The starting design was a 76-residue helical minibinder directed at a methyltransferase domain-containing protein from Actinomycetes.

Target sequence: MDPRMNHEAAATDDGAARPRNAEARPRHDASRPRHEVPPPRHENLLTDNPALYEARFPDDDRLAGRWAEDCLRRHGAGPRVLDIGCGTGRDAAHLHAAGRTVVAADLSDAMLAYARTHHPGPEHVRADLRGFDLRTEPFDAVVCLDSALLYCHTNAELDGFLASCRRSLAPGGLLVAEMRNGAYFLGRTDLLDTPAVNGFTWRGTTHTSTTTLSLDRAAQLLRRTRRWTADDGTPPYEQRSAWRLLFPQEIRHLLATHGFETLALHDGPGPRTEPAWQEGLGPGETADQDRLHLVARLTDPG

Starting design: LSEELQEFLTQEKIKELAQFFYENGAADPDEEYMKEVFLEFVELKGAKPTDEEFEELWEKVFKKIKKVYKILDGLI

A model of the two together, with the target as the first chain:
């Protein structure tokens, strides 16, 4: 029997059923001055706090960077690499340690500041993956990892991304990407539209999230509403996020339209699959599971 | 498992169960408590499994939920 789940006491006189309504105190106390930043819909606890992000998603073995380097080596990529959407910078730093000349780009100043301090080696620049022109020597490869590509929500944004990659690459250069597979969600609705609760403790504060995932079929997006609470007196706040549902045939078509030849598109093994990739494992033959791994070559630079 | 009990493994019933878990103890991943809540859910749906049938059903349901949670890690 769960003490917090004493539901047979739904009698109102004792106050036993759900006795502390979450709605008993509004998130915004109307009588309080509005000098503090309100809880914004767009605030993202993890991406606004890179150290917390790395604590929640450890990769001490640099598995994603190792996977990316293996792709570059097996396909004969030259030494200049752009990591677009680099986040905290772990993968870019691994590529640098492997001997690559790396530019690591992200839209988040917080991520870049963290990356410069904790994962030095690459040149860190601000760029928007949906459209960029770094005005530098061509790259031999562009890597785009951890579903960063799926922040392109519209076809126009995907076109902008691919056109930017095409413009940035030397002829014969590679695009390497890793992302969630939109096809996984075809007919898999088990936890969609229902709340999922997760929690973790970091620096003495317990953070709890309540997450609802839904499909926006017409926009072809996976939408997330997440409500954060913490046990340190921080007011609750809500965030909204979305990722493009991008399908294997769709990816092949978009790539061909932008002058790329698809060399590999498969669901694993990869750095975020189960079982995880390791050196010596070759690509599988399917694209049905939850992650996609892409290697493409620029054959028509335009 | 009977056809009646196999219905609990459908996507629809797993979604209903997820909502029921949230309403009854969403912040605690304690497997023993989740199993007790699942028994309540099964009884509310009108099923009356034997103890052996319930243990088998729970094992299959829990395994399916864990697999989906692992796949969706980072999203939820």

All structures and binding effects here were computed, and experiments would be needed to confirm them.

The binder rested on the target through helix 2, helix 4 and its C-terminal tail. On helix 2, Gln11 and Lys15 hydrogen-bonded to the target loop spanning Gly187 to Asp193, with Lys15 also forming a salt bridge to Asp193, while Tyr22 lay against the target's Pro195, Val197 and Thr210. On helix 4, Val68, Tyr69, Ile71 and Leu72 covered a largely hydrophobic target patch around Tyr184, Phe185 and Leu191, and Asp73 paired with target Arg56. The tail ended in Leu75 and Ile76, both touching target Leu213.

## Step 1: Y33E

Y33E, in helix 3, scored below the starting design and was dropped. Neither tyrosine nor glutamate kept a lasting contact with the target, although the binder shifted. The contacts did not explain the loss.

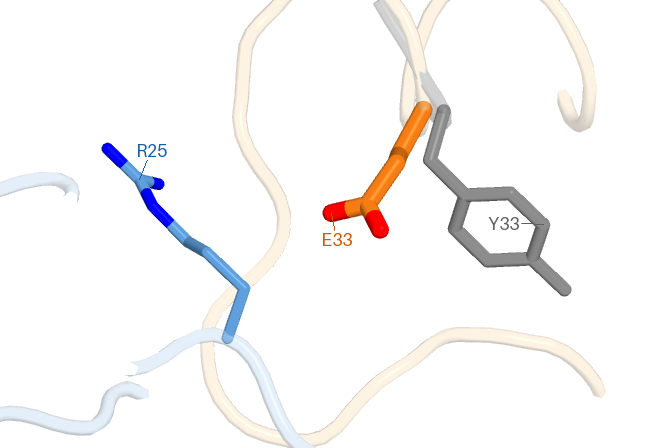
Y33E near target Arg25, with the old binder laid onto the new pose, the old side chain gray, the new one orange and target residues blue. These views use one predicted model apiece and draw its polar contacts as dashes; only those that persist from model to model count as bonds in the text.

## Step 2: E23D + Y33L + L75N

E23D + Y33L + L75N came out behind in the prediction and was not kept. Positions 23 and 33, in helices 2 and 3, had no steady target partners. In the tail, Leu75 had nestled among the target's Arg180, Leu213, Leu222 and Trp243, whereas Asn75 moved away to hydrogen-bond with Tyr53 and Asp146. A polar amide may have suited leucine's mostly nonpolar site poorly, but the three edits were not separated.

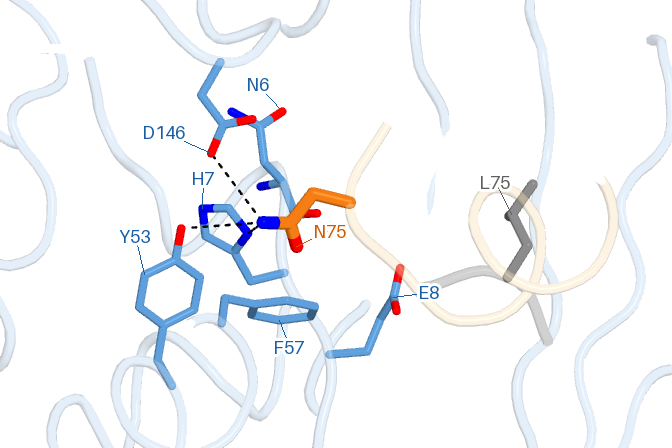
L75N with target residues including His7, Tyr53, Phe57 and Asp146, the old binder laid onto the new pose.

## Step 3: E36N

E36N brought a large predicted loss and was discarded. Glu36, in helix 3, had no persistent target contact, yet with a neutral asparagine there the binder could not be placed reliably. Asparagine favors helices less than glutamate does, so the cause may have lain within the binder's own fold.

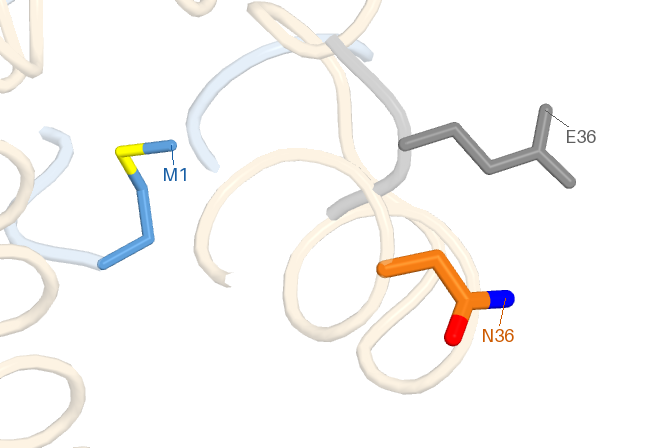
E36N with target Met1.

## Step 4: G25I

G25I was predicted to destabilize the complex, so the start remained the working design. Neither residue engaged the target from this loop after helix 2. The binder nevertheless moved, and its Lys15 lost the salt bridge to target Asp193. A branched side chain may have restricted a turn that glycine allowed.

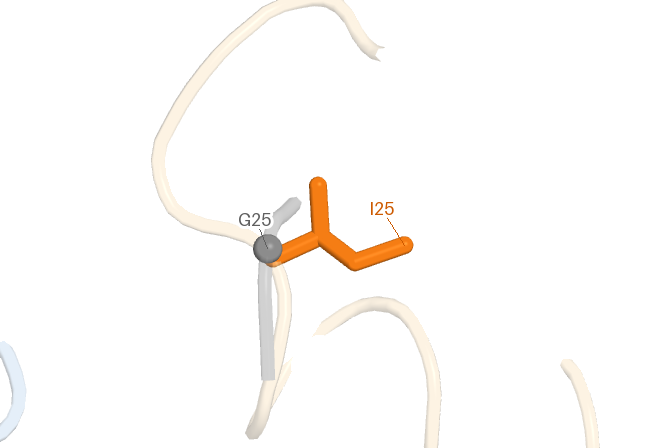
G25I with the old binder laid onto the new pose and no target residue close enough to draw.

## Step 5: K70Q

The K70Q variant was expected to be a weaker binder and was set aside. On helix 4, Lys70 had only grazed target Glu274, and Gln70 only grazed Arg180. As the pose changed, binder Lys67 gained a salt bridge to target Asp290, while Gln11 and Lys15 lost links to the target loop. The cost of removing this charge therefore seemed indirect.

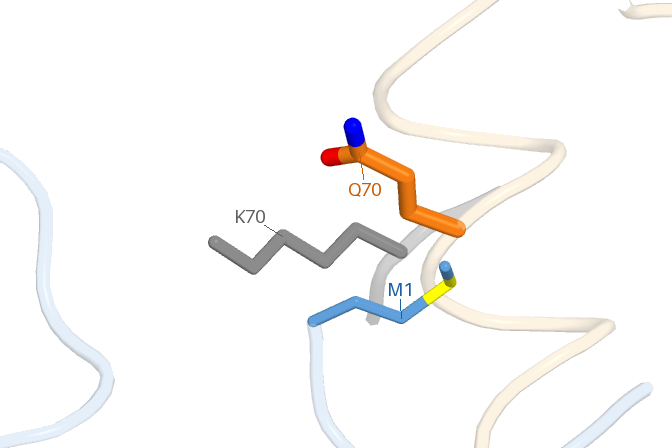
K70Q with target Met1, the old binder laid onto the new pose.

## Step 6: I14K + N24F + A26W

I14K + N24F + A26W scored far below the working design and was dropped. The original residues, in helix 2 and the following loop, had touched the target lightly at most. With a new charge and two bulky aromatics, the variant had no dependable bound arrangement, so the loss could not be traced to one edit.

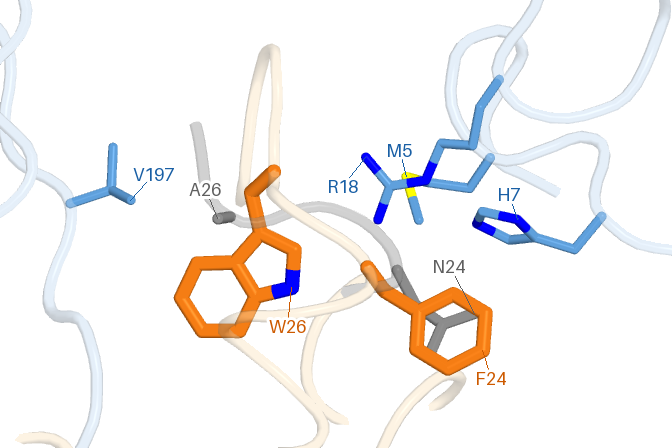
A26W and N24F with target Met5, His7, Arg18 and Val197, the variant laid onto the earlier design's pose.

## Step 7: Q19L + Y22W + Y69D

Q19L + Y22W + Y69D was predicted to destabilize the complex greatly and was not retained. Gln19 had been peripheral, but binder Tyr22 had rested on target Pro195, Val197 and Thr210, and Tyr69 on target Leu191. A larger ring at 22 or a charge beside that leucine could have been disruptive, though the variant's placement was too uncertain to tell.

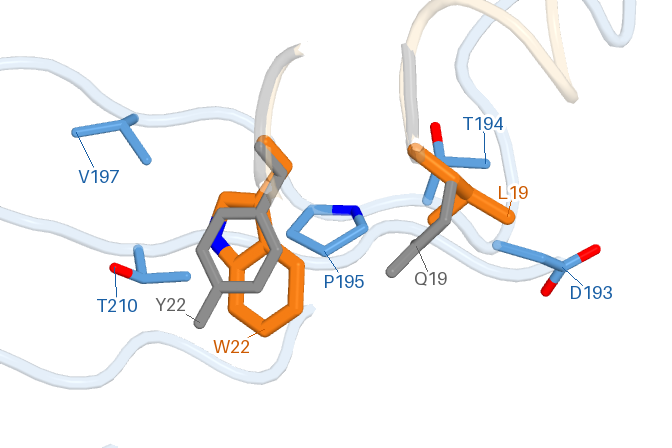
Y22W and Q19L with target residues including Thr194, Pro195, Val197 and Thr210, the variant laid onto the earlier design's pose.

## Step 8: I76G

I76G came out ahead in the prediction and became the working design. The terminal isoleucine had leaned on the target's Ala196, Thr211 and Leu213. Gly76 settled elsewhere, hydrogen-bonding through its backbone to target Asp146, Ser147 and Arg291. Losing the side chain plausibly let the chain end fit this polar site.

The rest of the interface rearranged too. Binder Leu75 now lay against target Tyr53 and Phe57, Leu72 reached target Ala196 and Leu213, and Asp28 formed backbone-to-backbone hydrogen bonds with target Val197 and Gly199. Binder Lys15 again lost its salt bridge, which suggested that this pairing was dispensable.

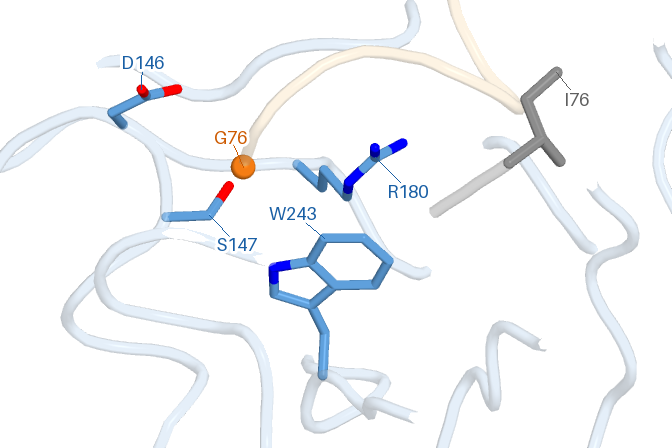
I76G with target Asp146, Ser147, Arg180 and Trp243, the old binder laid onto the new pose.

## Step 9: L72I

L72I gave a predicted gain and was carried forward with I76G. On helix 4, isoleucine kept leucine's contacts with target Leu191, Thr194, Ala196 and Leu213, along with the backbone hydrogen bond to Arg224, and added Thr211 and Thr212. The two side chains are the same size, so branching nearer the backbone probably matched the face of this target strand better.

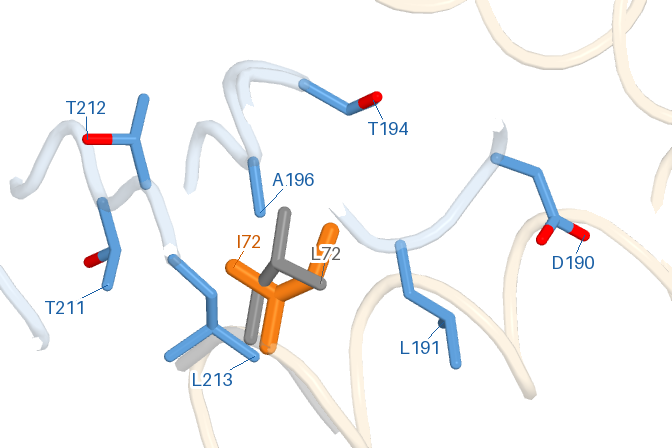
L72I with target residues including Leu191, Ala196, Thr211, Thr212 and Leu213.

## Step 10: E12V + I14R + K15E

E12V + I14R + K15E, all in helix 2, fell far behind the working design in the prediction and was discarded. Val12 made no steady contact, and Arg14 gained a hydrogen bond to the backbone of target Asp190. Glu15, however, lost lysine's bond to the backbone of target Leu192, and binder Gln11 let go of target Arg188 and Thr189. Glutamate cannot donate that bond and may have been repelled by the loop's aspartates, though it was not tested alone.

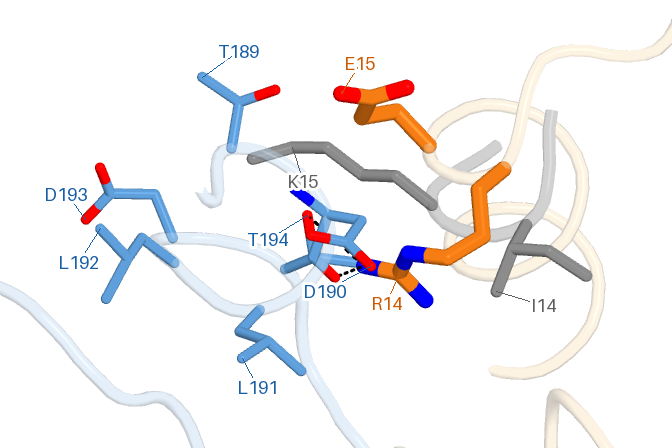
K15E and I14R with target Thr189 through Thr194.

## Step 11: D73F

D73F scored below the working design, so aspartate stayed. At the end of helix 4, Asp73 had formed salt bridges with target Arg56 and Arg226 and a hydrogen bond with Thr211. Phenylalanine gave these up and lay against Ala196, Val197, Asn198 and Thr211 in a shifted pose. The extra packing apparently did not repay the lost charge pairing.

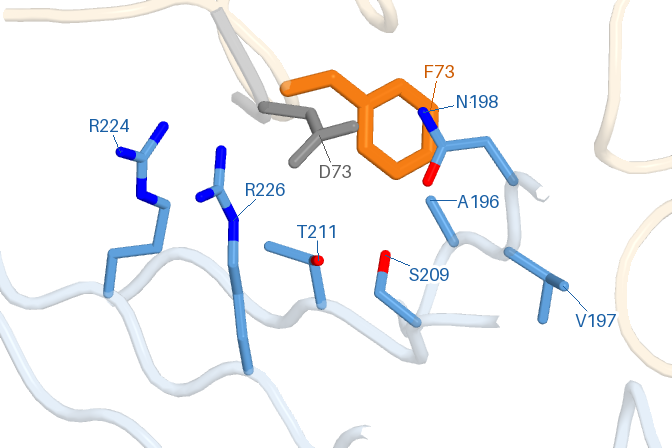
D73F with target residues including Ala196, Val197, Asn198, Thr211 and Arg226.

## Step 12: L75P

L75P came out about level in the prediction and was not adopted at this step. Proline lost leucine's contact with target Tyr53 but still touched Phe57 and kept the backbone hydrogen bond to Arg180. In this pose, a compact nonpolar ring seemed sufficient for the tail.

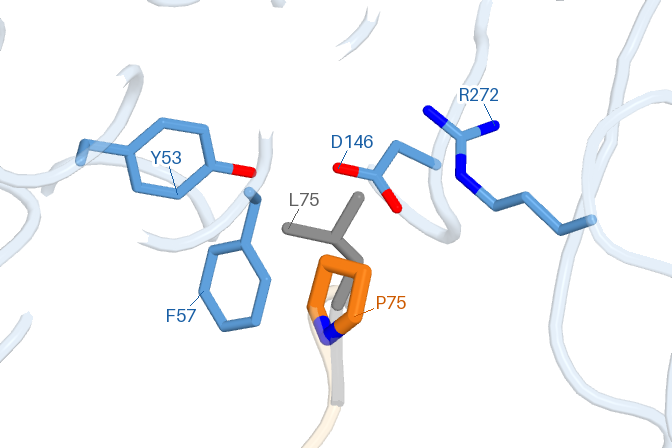
L75P with target Tyr53, Phe57, Asp146 and Arg272.

## Step 13: A27S + G74D + L75Y

A27S + G74D + L75Y scored on a par with the working design, which stayed unchanged. In the loop after helix 2, Ser27 still touched target Val197 but no longer Asn198. In the tail, Tyr75 met the same aromatics as leucine had, and Asp74 gained a salt bridge to target Arg291 while approaching the negatively charged Asp290. Attraction and repulsion may have cancelled, but the individual effects were unresolved.

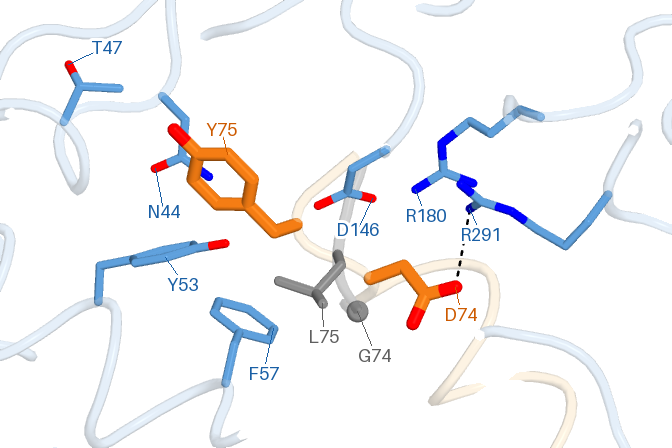
L75Y and G74D with target residues including Tyr53, Phe57, Arg180 and Arg291.

## Step 14: Q19T

Q19T left predicted binding essentially unchanged and was not kept. Glutamine and threonine both merely brushed target Pro195, consistent with this helix 2 position contributing little.

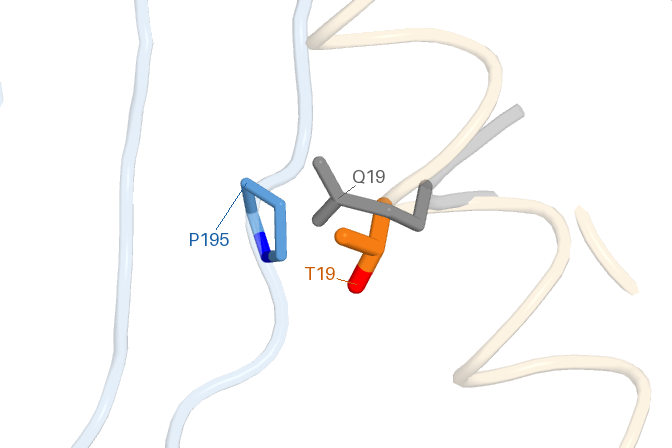
Q19T with target Pro195.

## Step 15: I14L + E23P + I72V

The I14L + E23P + I72V variant was expected to be a much weaker binder and was dropped. The smaller Val72 lost contact with target Leu191, Thr194 and Thr212, as well as the backbone bond to Arg224. Binder Leu14 and Pro23 had no stable target partners, but proline could have distorted helix 2. Either that distortion or the thinner packing might have contributed to the shifted pose and the loss.

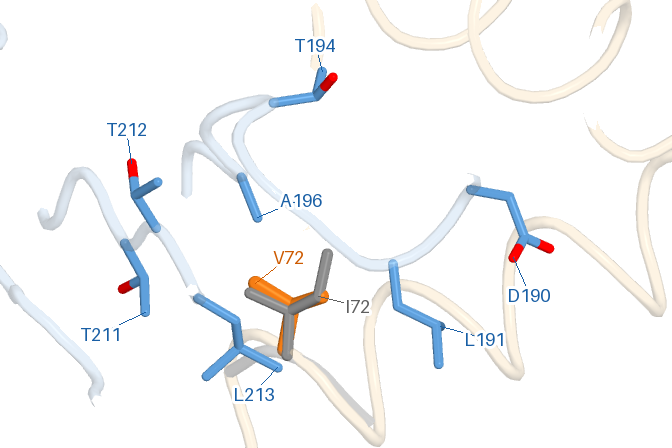
I72V with target residues including Leu191, Thr194, Ala196, Thr211 and Leu213.

## Step 16: D28E

D28E roughly tied with the working design in the prediction and was not taken up. In the binder loop, Asp28 had hydrogen-bonded to target Val197, Asn198 and Gly199, whereas Glu28 kept only the backbone bond to Gly199. Gains elsewhere, including a bond from binder Asp73 to target Ser209, may have compensated.

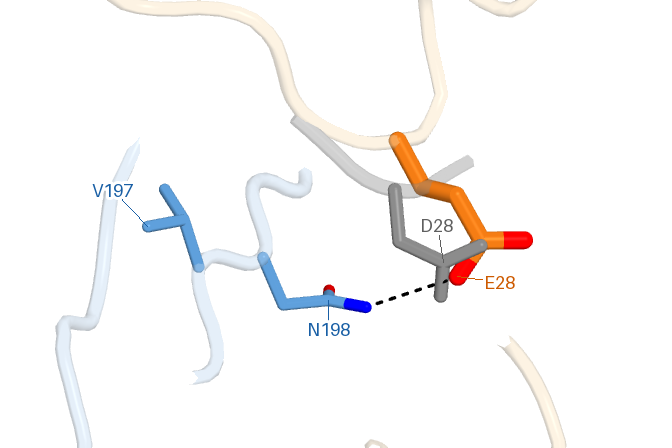
D28E with target Val197 and Asn198.

## Step 17: A18I + D28M + L75P

A18I + D28M + L75P was predicted to stabilize the complex and became the working design. On helix 2, Ile18 rested against target Thr194, which alanine had scarcely reached. Met28 preserved the backbone pairing with target Val197 and Gly199 and lay along Asn198, while Pro75 held on to target Phe57 and Arg180. Binder Asp73 and Gly76 also gained hydrogen bonds. Since L75P alone had been neutral, the gain probably involved position 18, position 28 or the combination.

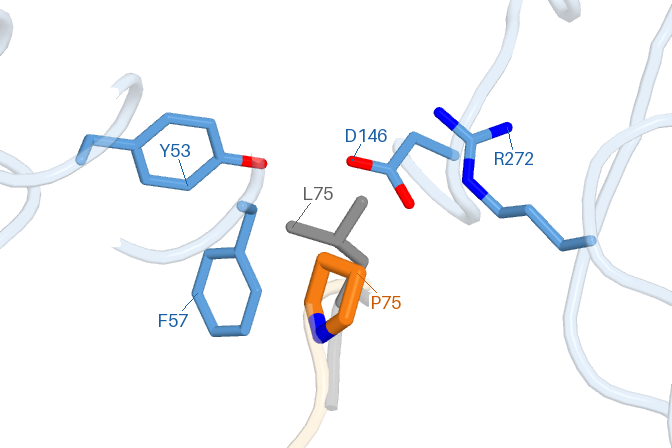
L75P with target Tyr53, Phe57, Asp146 and Arg272.

## The resulting design

Final sequence: LSEELQEFLTQEKIKELIQFFYENGAAMPDEEYMKEVFLEFVELKGAKPTDEEFEELWEKVFKKIKKVYKIIDGPG

The best design overall carried A18I + D28M + L72I + L75P + I76G. It was expected to be a much stronger binder than the start, and its interface was modelled with confidence.

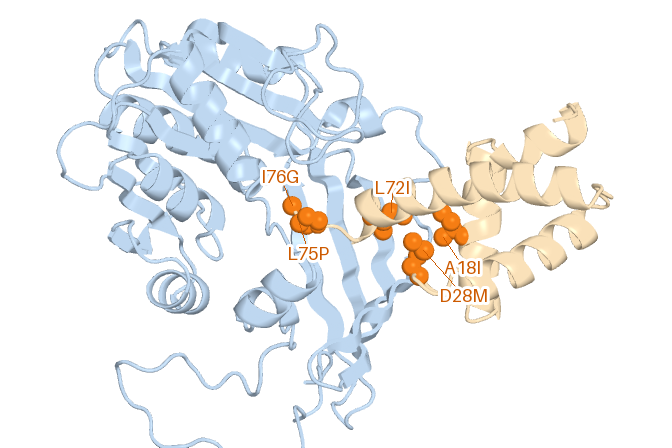
The whole final complex, with the target pale blue, the binder pale orange and side chains that differ from the start as orange spheres.

## What the predictions favored

The predictions favored a hydrophobic face on helix 4, with binder Val68, Ile71 and Ile72 gathered around target Leu191, and isoleucine preferred over leucine at 72. Beside that face, an acidic Asp73 suited target Arg56 and Arg226. The tail did best ending in glycine, its backbone bonded to target Asp146, Ser147, Arg180 and Arg291. With that ending, position 75 accepted leucine, proline or, alongside other edits, tyrosine against target Phe57.

On helix 2, the favored design kept the hydrogen-bond donors Gln11 and Lys15 facing the target loop around Thr189, with Ile18 and Tyr22 providing nonpolar and aromatic surface against target Thr194, Pro195 and Val197. Position 28 held the target strand mainly through its backbone and tolerated different side chains.

The clearest things to avoid were phenylalanine at 73 and the single edits G25I, Y33E, K70Q and especially E36N, the last four being predicted losses at positions with little or no target contact. Asparagine at 75, glutamate at 15, tryptophan at 22, proline at 23, aromatics at 24 and 26, aspartate at 69 and valine at 72 appeared only in unfavorable combinations, so the case against each was less certain.